# A nanobody against an integrase arm-binding domain

How can one binder suit both an oily helix and neighbouring strands rich in lysine? That is the problem posed by this site on an integrase arm-type DNA-binding domain-containing protein from Avibacterium. All structures and binding outcomes here are computed predictions, and none comes from an assay.

Target: MARKTQQLTDTQIKKAKAGEKVISLSDGGGLYLQIELSGTKTWLFKYAKPYTKKRTNKTIGNYPTITLAQARTNHSLITQIKVQLERA

Starting nanobody: EVQLVESGGGLVQPGGSLRLSCAASGRIGDNDVMGWYRQAPGKGRELVAGIIMKDGKTGYADSVKGRFTISRDNAKNTLYLQMNSLRPEDTAVYYCAFLSIYYEDEHYYLPIYWGQGTLVTVSS

This is the structural model for those sequences.
């Protein structure tokens, strides 16, 4: 999963706005910030396979209540347990 | 809402054993995952062991495999960690965690719920 994907910064997040449609900003490794037309910014954790089903609930909390650093930490911790459960 | 209360930590000599308990209150349902994480001084929080509450499937960090056993009490919402052959590097605050992980390869994750932690010190 190591890529040359550029990680987000707080400045990019603070300035980011959805224009005519919902957008997603990648932080790498399956962590995304989704920006809704309303301006709401929601953290998403996505894994390798495409996910085509639309989500209808709040899954991980909103920026800035959950900071970029906290989102990264939670992403790492969830990945650790998922990997070990899948290997068993 | 889930509340978690850990117990069983203490001071133990190398080679000794401890059993940690985590009493969960509130709803524990389908596809819920619980686990033990630990945080040593000056280090990040890391996985120790996890269990799928519904079917009892387990997973372990490599550093504890063969020494630690995660288990549950089906009659109660209680999670256990049996720690054997303890080493000084096992010294940490141990946290019980509740996670809702969607099993299909879909990327849908809830916040992690944590207990307050229980200190384990392995020292001569």
């Amino acid at each position: 999963m190591a890529r040359k994907t550029q990680q987000l910064t707080d400045t990019q997040i603070k300035k980011a706005k959805a224009g005519e449609k919902v957008i997603s900003l990648s932080d790498g490794g399956g962590l995304y910030l989704q920006i809704e037309l309303s301006g709401t910014k929601t953290w998403l954790f996505k894994y390798a396979k495409p996910y085509t089903k639309k989500r209808t609930n709040k899954t991980i909390g909103n920026y800035p209540t959950i900071t970029l650093a906290q989102a990264r930490t939670n992403h790492s911790l969830i990945t650790q347990i998922k990997v070990q459960l899948e290997r068993a | 809402e889930v509340q978690l209360v850990e117990s069983g930590g203490g001071l133990v000599q190398p080679g000794g054993s401890l059993r940690l308990s985590c009493a969960a209150s509130g709803r524990i349902g389908d596809n819920d995952v619980m686990g033990w994480y630990r945080q040593a001084p000056g280090k990040g929080r890391e996985l120790v062991a996890g269990i799928i509450m519904k079917d009892g499937k387990t997973g372990y960090a490599d550093s504890v495999k063969g020494r630690f056993t995660i288990s549950r009490d089906n009659a109660k919402n209680t999670l256990y960690l049996q720690m054997n052959s303890l080493r000084p590097e096992d010294t940490a605050v141990y946290y019980c965690a509740f996670l809702s992980i969607y099993y299909e390869d879909e990327h849908y994750y809830l916040p992690i719920y944590w207990g307050q932690g229980t200190l384990v010190t392995v020292s001569s």

Numbering runs sequentially along each chain, without an antibody scheme. Residues are the binder's unless marked as the target's. Each mutant is built on and compared with the baseline, the best design so far.

Initially, framework residues Tyr37, Leu47 and Trp114 join Val33, Ile52, Leu99 and Ile112 in covering the target helix around Leu77, Ile78, Ile81 and Leu85.

## CDR3 and the helix

In the Leu99Val + His107Arg mutant, predicted binding is weaker than in the baseline. Leu99 covers target Ile78 and Ile81, and His107 rests on target Lys46. Valine may fall short, or arginine may repel lysine, but the mutant has no reliable pose to check.

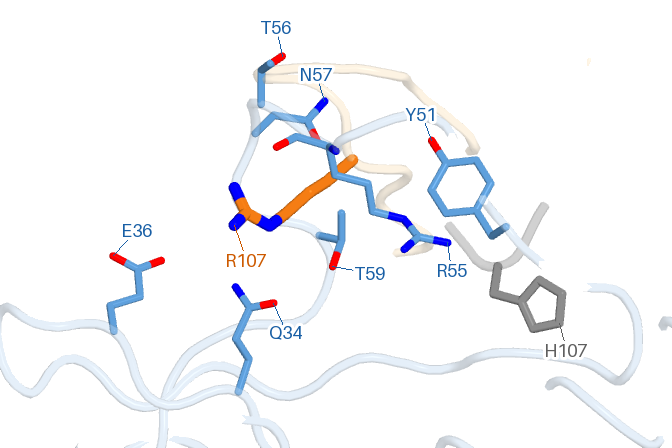
His107Arg on the baseline pose near target Arg55 and Thr56, with the old side chain gray, the new orange and target residues blue. Throughout, dashed lines are the polar contacts of just the one model drawn; only those that persist from model to model count as bonds in the text.

If the binder undergoes Ile101Leu + Tyr109Phe, the complex is expected to form less readily. Both original residues only graze target Ile78, and Tyr109 also brushes target Ile60. Such light contacts do not explain why conservative mutations leave the docking uncertain.

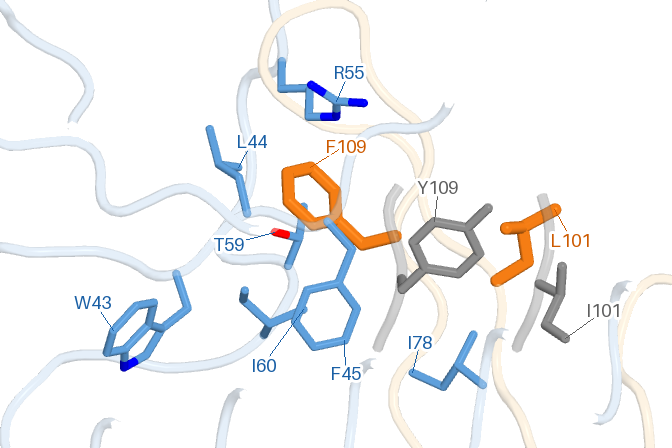
Tyr109Phe and Ile101Leu on the baseline pose, with target Phe45, Ile60 and Ile78.

## CDR2 and CDR3 at the edges

If we introduce Lys54Gly + Lys57Arg, the model shows tighter binding. Position 54 has no lasting contact either way. Residue 57 keeps target Ala88 but trades a hydrogen bond to the target's Leu85 backbone for packing on target Tyr51, which Ile52 now reaches too. Shedding a positive charge may also suit this basic target. Both mutations enter the baseline.

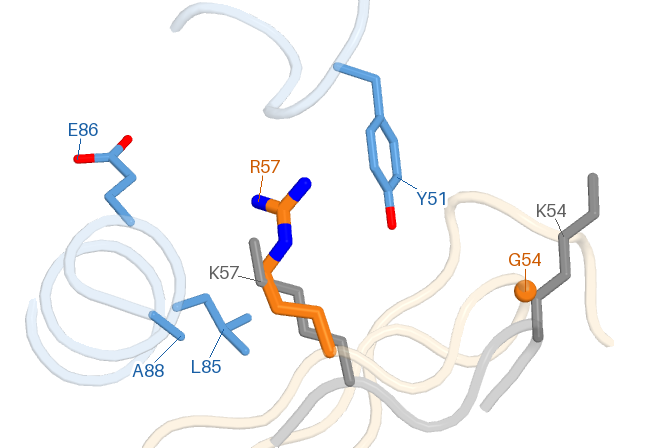
Lys57Arg and Lys54Gly, with target Tyr51, Leu85 and Ala88.

Once Ile52Val + Asp105Ile + His107Asn + Leu110Gln is made, the predicted interaction is about preserved. Asn107 gains a backbone hydrogen bond with target Phe45. Gln110 leaves target Ile78 for target Phe45, Tyr47 and Asn74, while Val52 and Arg57 lose target Tyr51. Gains and losses may cancel, and the baseline stays.

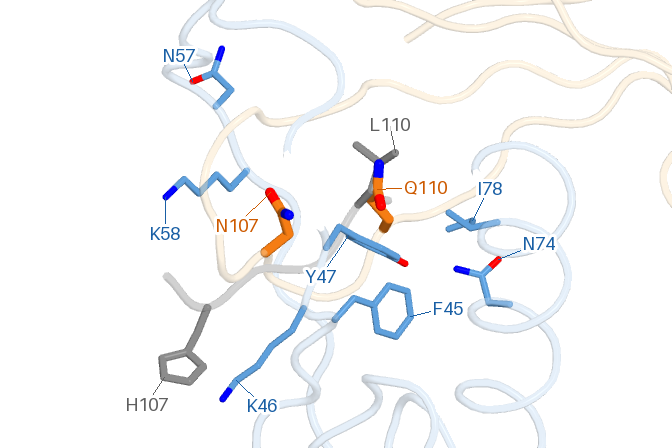
Leu110Gln and His107Asn, with target Phe45, Tyr47 and Asn74.

In the Thr58Ile + Ile101Asp mutant, modelled binding is about as strong as before. Position 58 remains peripheral, while the previously unengaged position 101 forms a salt bridge with target Arg55. Arg57 loses target Tyr51 and Tyr102 loses target Lys58, perhaps offsetting the bridge. Neither mutation is kept.

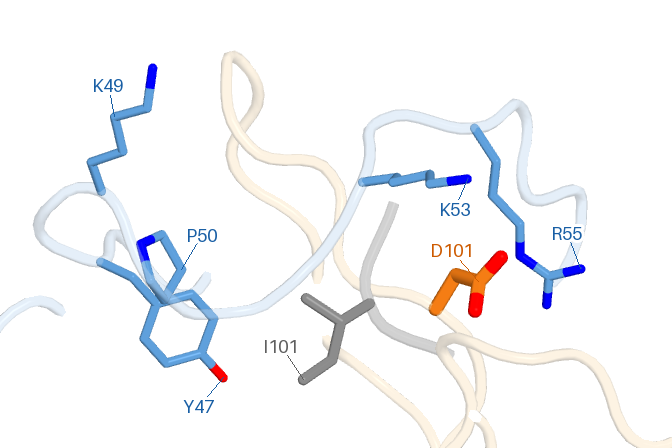
Ile101Asp, with target Lys49, Lys53 and Arg55.

If the binder undergoes Thr58Ile + Asp105Gly + Glu106Gly + His107Arg, the complex is predicted to form far less readily. No dependable pose emerges. Asp105 and Glu106 both brush target Arg55, so removing two acids and adding a base plausibly sets the loop against a positive surface.

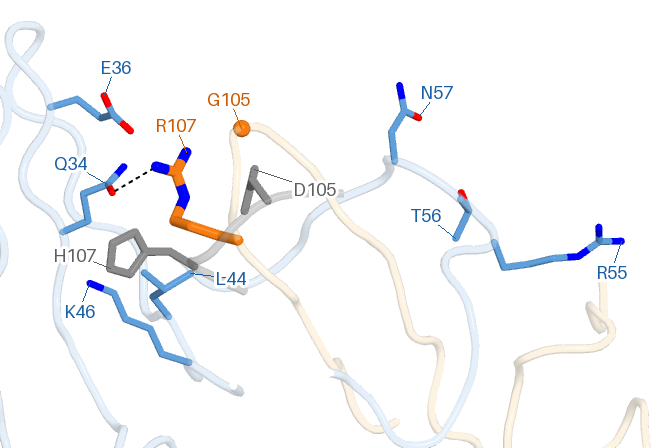
His107Arg and Asp105Gly, with target Lys46 and Arg55.

If we introduce Leu99Ile + Asp105Gly + His107Arg + Pro111Lys, we see looser computed binding and no settled placement. All four original residues touch the target only lightly. CDR3 again becomes more positive, and losing proline may also make it floppier.

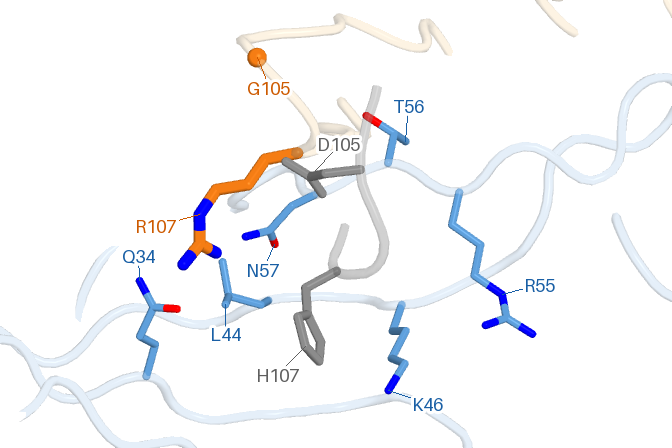
His107Arg and Asp105Gly on the baseline pose, with target Lys46 and Arg55.

Once Arg57Gly + Glu104Lys is made, the predicted interaction is severely undermined, with no convincing pose. Glycine cannot supply Arg57's packing on target Tyr51 and Ala88, and position 104 reverses charge beside target Lys54 and Arg55. Either could be responsible.

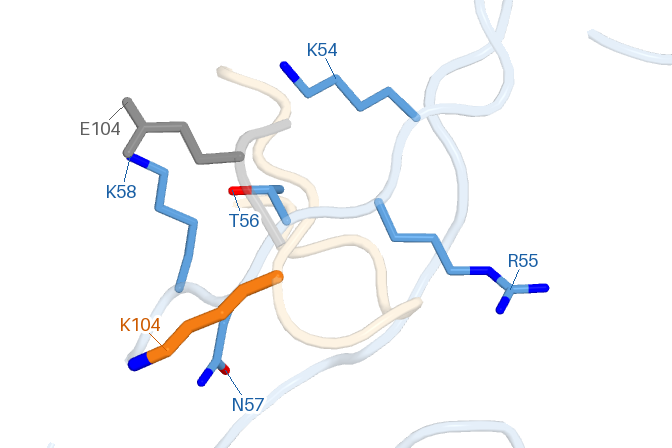
Glu104Lys on the baseline pose, with target Lys54 and Arg55.

## The helix and strands together

In the Val33Asp + Ile52Ala + Ile101Asp + Glu106Gly mutant, predicted binding is stronger. The pose shifts. Residue 33 gives up target Ile81, keeps target Leu85 and forms a salt bridge with target Lys82, while Asp101 pairs with target Lys58. Tyr108 gains a backbone hydrogen bond with target Thr59, though Ala52 and Arg57 lose packing.

Ile101Asp has already appeared without net benefit, so its value may depend on this pose. All four mutations carry forward.

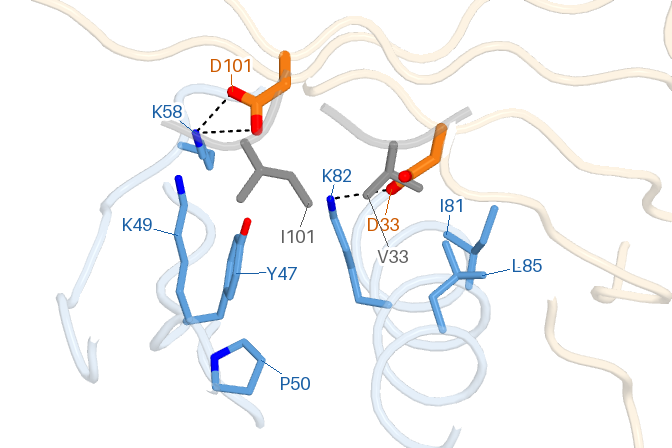
Val33Asp and Ile101Asp, with target Lys58, Lys82 and Leu85.

If the binder undergoes Gly35Leu + Gly59Thr + Leu110Trp + Ile112Leu, the complex is expected to form less readily. Yet Leu35 meets target Ile81, Thr59 meets target Gln84 and Leu85, and Trp110 spreads onto target Phe45, Tyr47 and Lys82. Leu99 loses target Ile81, hinting that the added bulk displaces useful packing.

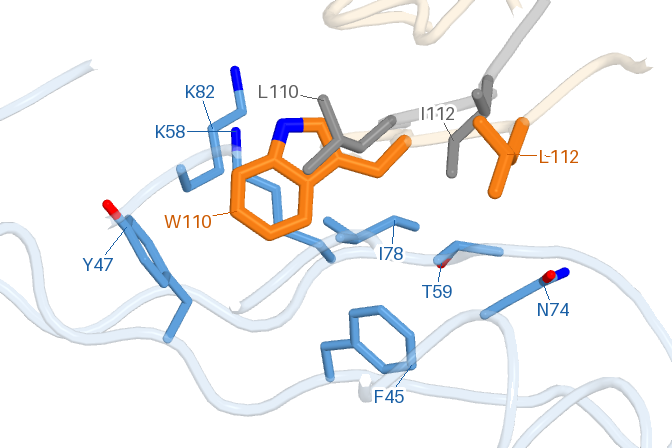
Leu110Trp and Ile112Leu, with target Phe45, Tyr47 and Ile78.

If we introduce Ala52Val + Thr58Val + Gly59Lys + Tyr108His, modelled binding is far looser and the docking unresolved. Tyr108 lies against target Lys58, where histidine would offer less surface. Larger residues at 52 and 59 might also crowd target Leu85.

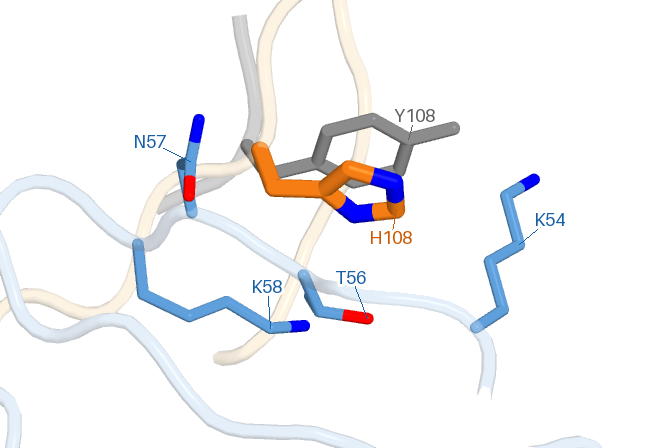
Tyr108His, with target Thr56 and Lys58.

## CDR1 and the base of CDR3

Once Asn31Asp + Ser100Leu is made, the predicted interaction is greatly strengthened. Asp31 merely skims target Lys49, and position 100 still has no stable contact. Elsewhere, Leu110 gains target Tyr47 and Ile112 gains target Leu77, while Asp33 loses its salt bridge. Charge attraction or a reshaped CDR3 may contribute, but direct contacts hardly explain so large a gain. This becomes the baseline.

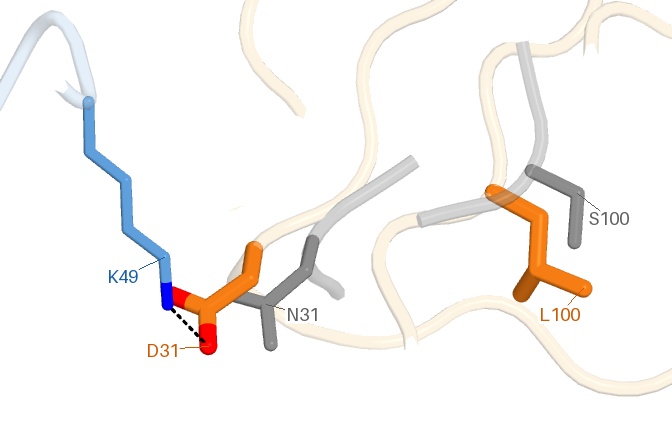
Asn31Asp and Ser100Leu, with target Lys49.

In the Asp31Asn + Leu99Phe mutant, computed binding is weaker. Phe99 adds target Ile78 to the existing contact with target Ile81, while Asn31 loses touch with target Lys49. The missing charge may matter, or the ring may fit less well than leucine.

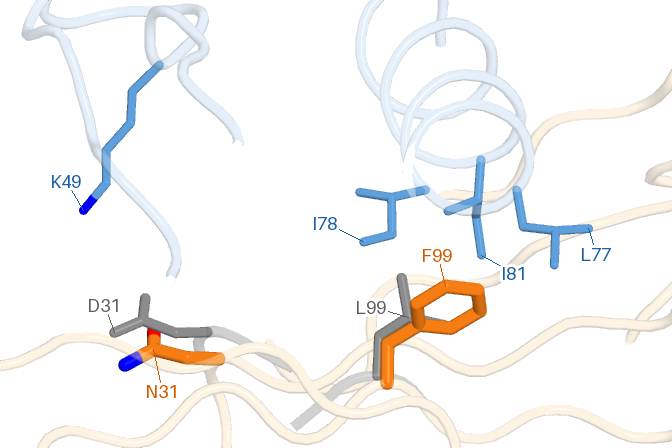
Leu99Phe and Asp31Asn, with target Lys49, Ile78 and Ile81.

If the binder undergoes Gly35Trp + Leu99Phe + Tyr108Trp + Leu110Ile, the complex is predicted to form far less readily, with no trustworthy pose. Large rings at 35 and 99 may compete for room beside target Ile81. Isoleucine's branching could also disturb Leu110's fit among target Phe45, Tyr47, Lys58 and Ile78.

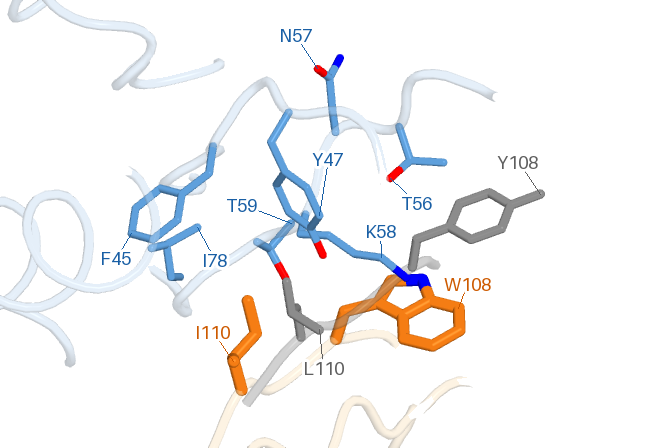
Leu110Ile and Tyr108Trp, with target Phe45, Tyr47 and Thr56.

## Around the helix end

If we introduce Asp31Gln + Ile51Leu + Arg57Glu + Tyr108Phe, we see much looser predicted binding and uncertain docking. In the baseline, Arg57 donates a hydrogen bond to the target's Leu85 backbone, which glutamate cannot do. The mutant also lacks the acid near target Lys49 and the hydroxyl of Tyr108, which rests on target Thr56.

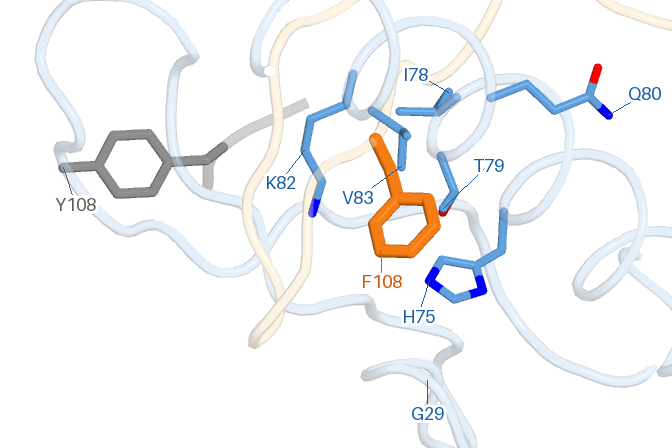
Tyr108Phe on the baseline pose, with target Ile78, Thr79 and Lys82.

Once Gly35Leu + Asp55Leu + Arg57Ala + Leu99Tyr is made, the modelled interaction is badly undermined and no clear pose remains. Alanine cannot make Arg57's hydrogen bond, Leu55 removes an acid near target Tyr51, and Leu35 and Tyr99 may crowd target Ile81.

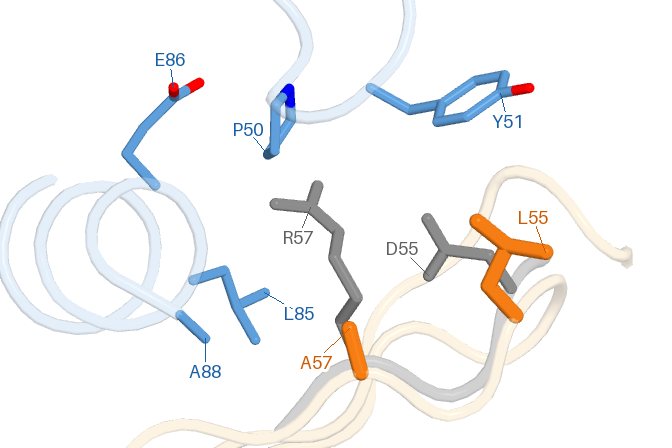
Arg57Ala and Asp55Leu on the baseline pose, with target Tyr51 and Leu85.

In the Asp31Ser + Asp33Ile + Gly50Leu + His107Leu mutant, predicted binding is far weaker, with no reliable placement. Two acids disappear, one near target Lys49 and one against target Leu85. Leucine may also be too large for Gly50's space beside target Ile81 and Leu85.

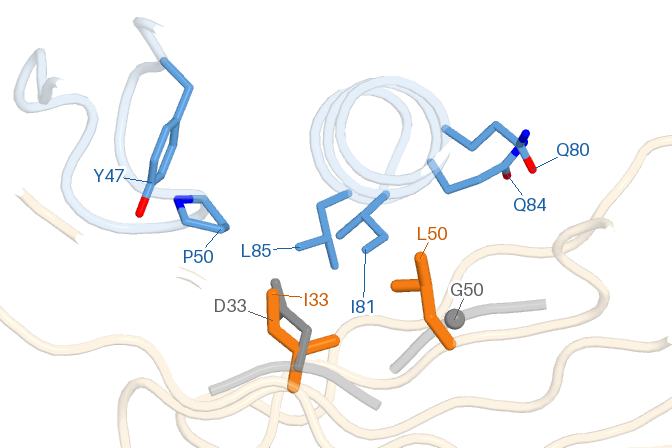
Asp33Ile and Gly50Leu, with target Ile81 and Leu85.

If the binder undergoes Asp33Ser + Arg57Phe + Leu99Ala + Tyr108Arg, the complex is expected to form far less readily. The pose shifts: Phe57 packs on target Leu85 without the hydrogen bond, and Ala99 scarcely reaches target Ile81. Arg108 keeps the backbone bond but sits near like-charged target Lys58. New salt bridges, from Asp55 to target Arg87 and Asp101 to target Lys82, apparently fail to compensate.

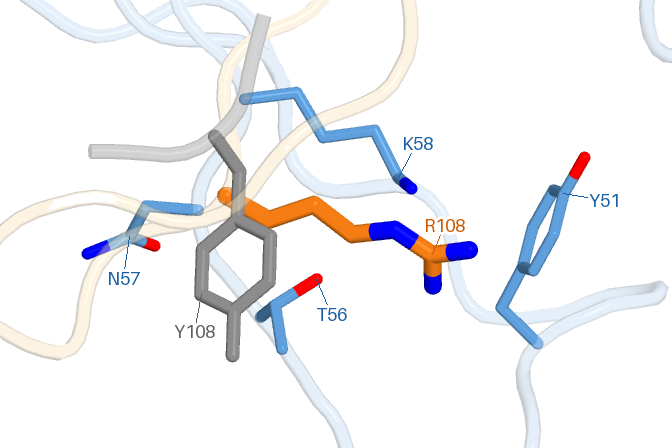
Tyr108Arg, with target Thr56 and Lys58.

## What the target wants

The best design, predicted to bind far better than the start and with a confident interface, carries Asn31Asp + Val33Asp + Ile52Ala + Lys54Gly + Lys57Arg + Ser100Leu + Ile101Asp + Glu106Gly.

Final nanobody: EVQLVESGGGLVQPGGSLRLSCAASGRIGDDDDMGWYRQAPGKGRELVAGIAMGDGRTGYADSVKGRFTISRDNAKNTLYLQMNSLRPEDTAVYYCAFLLDYYEDGHYYLPIYWGQGTLVTVSS

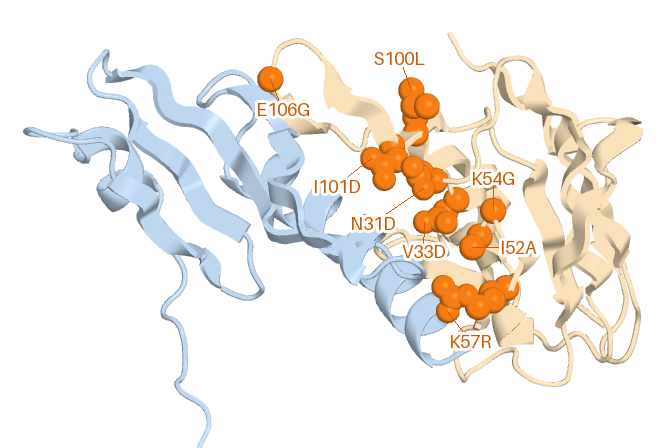
The final complex, with the target pale blue, the binder pale orange and the mutated side chains as orange spheres.

No mutation is tested alone, so these preferences are inferences. Along the helix, the predictions favor aromatic Tyr37 and Trp114 on target Leu77, with aliphatic Leu47, Leu99 and Ile112 covering target Ile81 and Ile78. Leu110 links the helix to target Phe45 and Tyr47. At the helix end, Asp33 rests on target Leu85 and Arg57 donates a hydrogen bond to its backbone.

On the strand side, the predictions favor acids: Asp101 bridges target Lys49 and Lys58, with Asp31 nearby. Tyr108 and Tyr109 line target Thr56 and Thr59, and Tyr108 pairs backbone to backbone with the latter. Leu100 belongs to the largest predicted gain despite making no steady contact.

The predictions disfavor extra positive charge in CDR3 and bulk at Gly35, Gly50 or Gly59. Every mutant that replaces Asp31, Arg57, Leu99 or Tyr108 also fares worse, even when it gains contacts.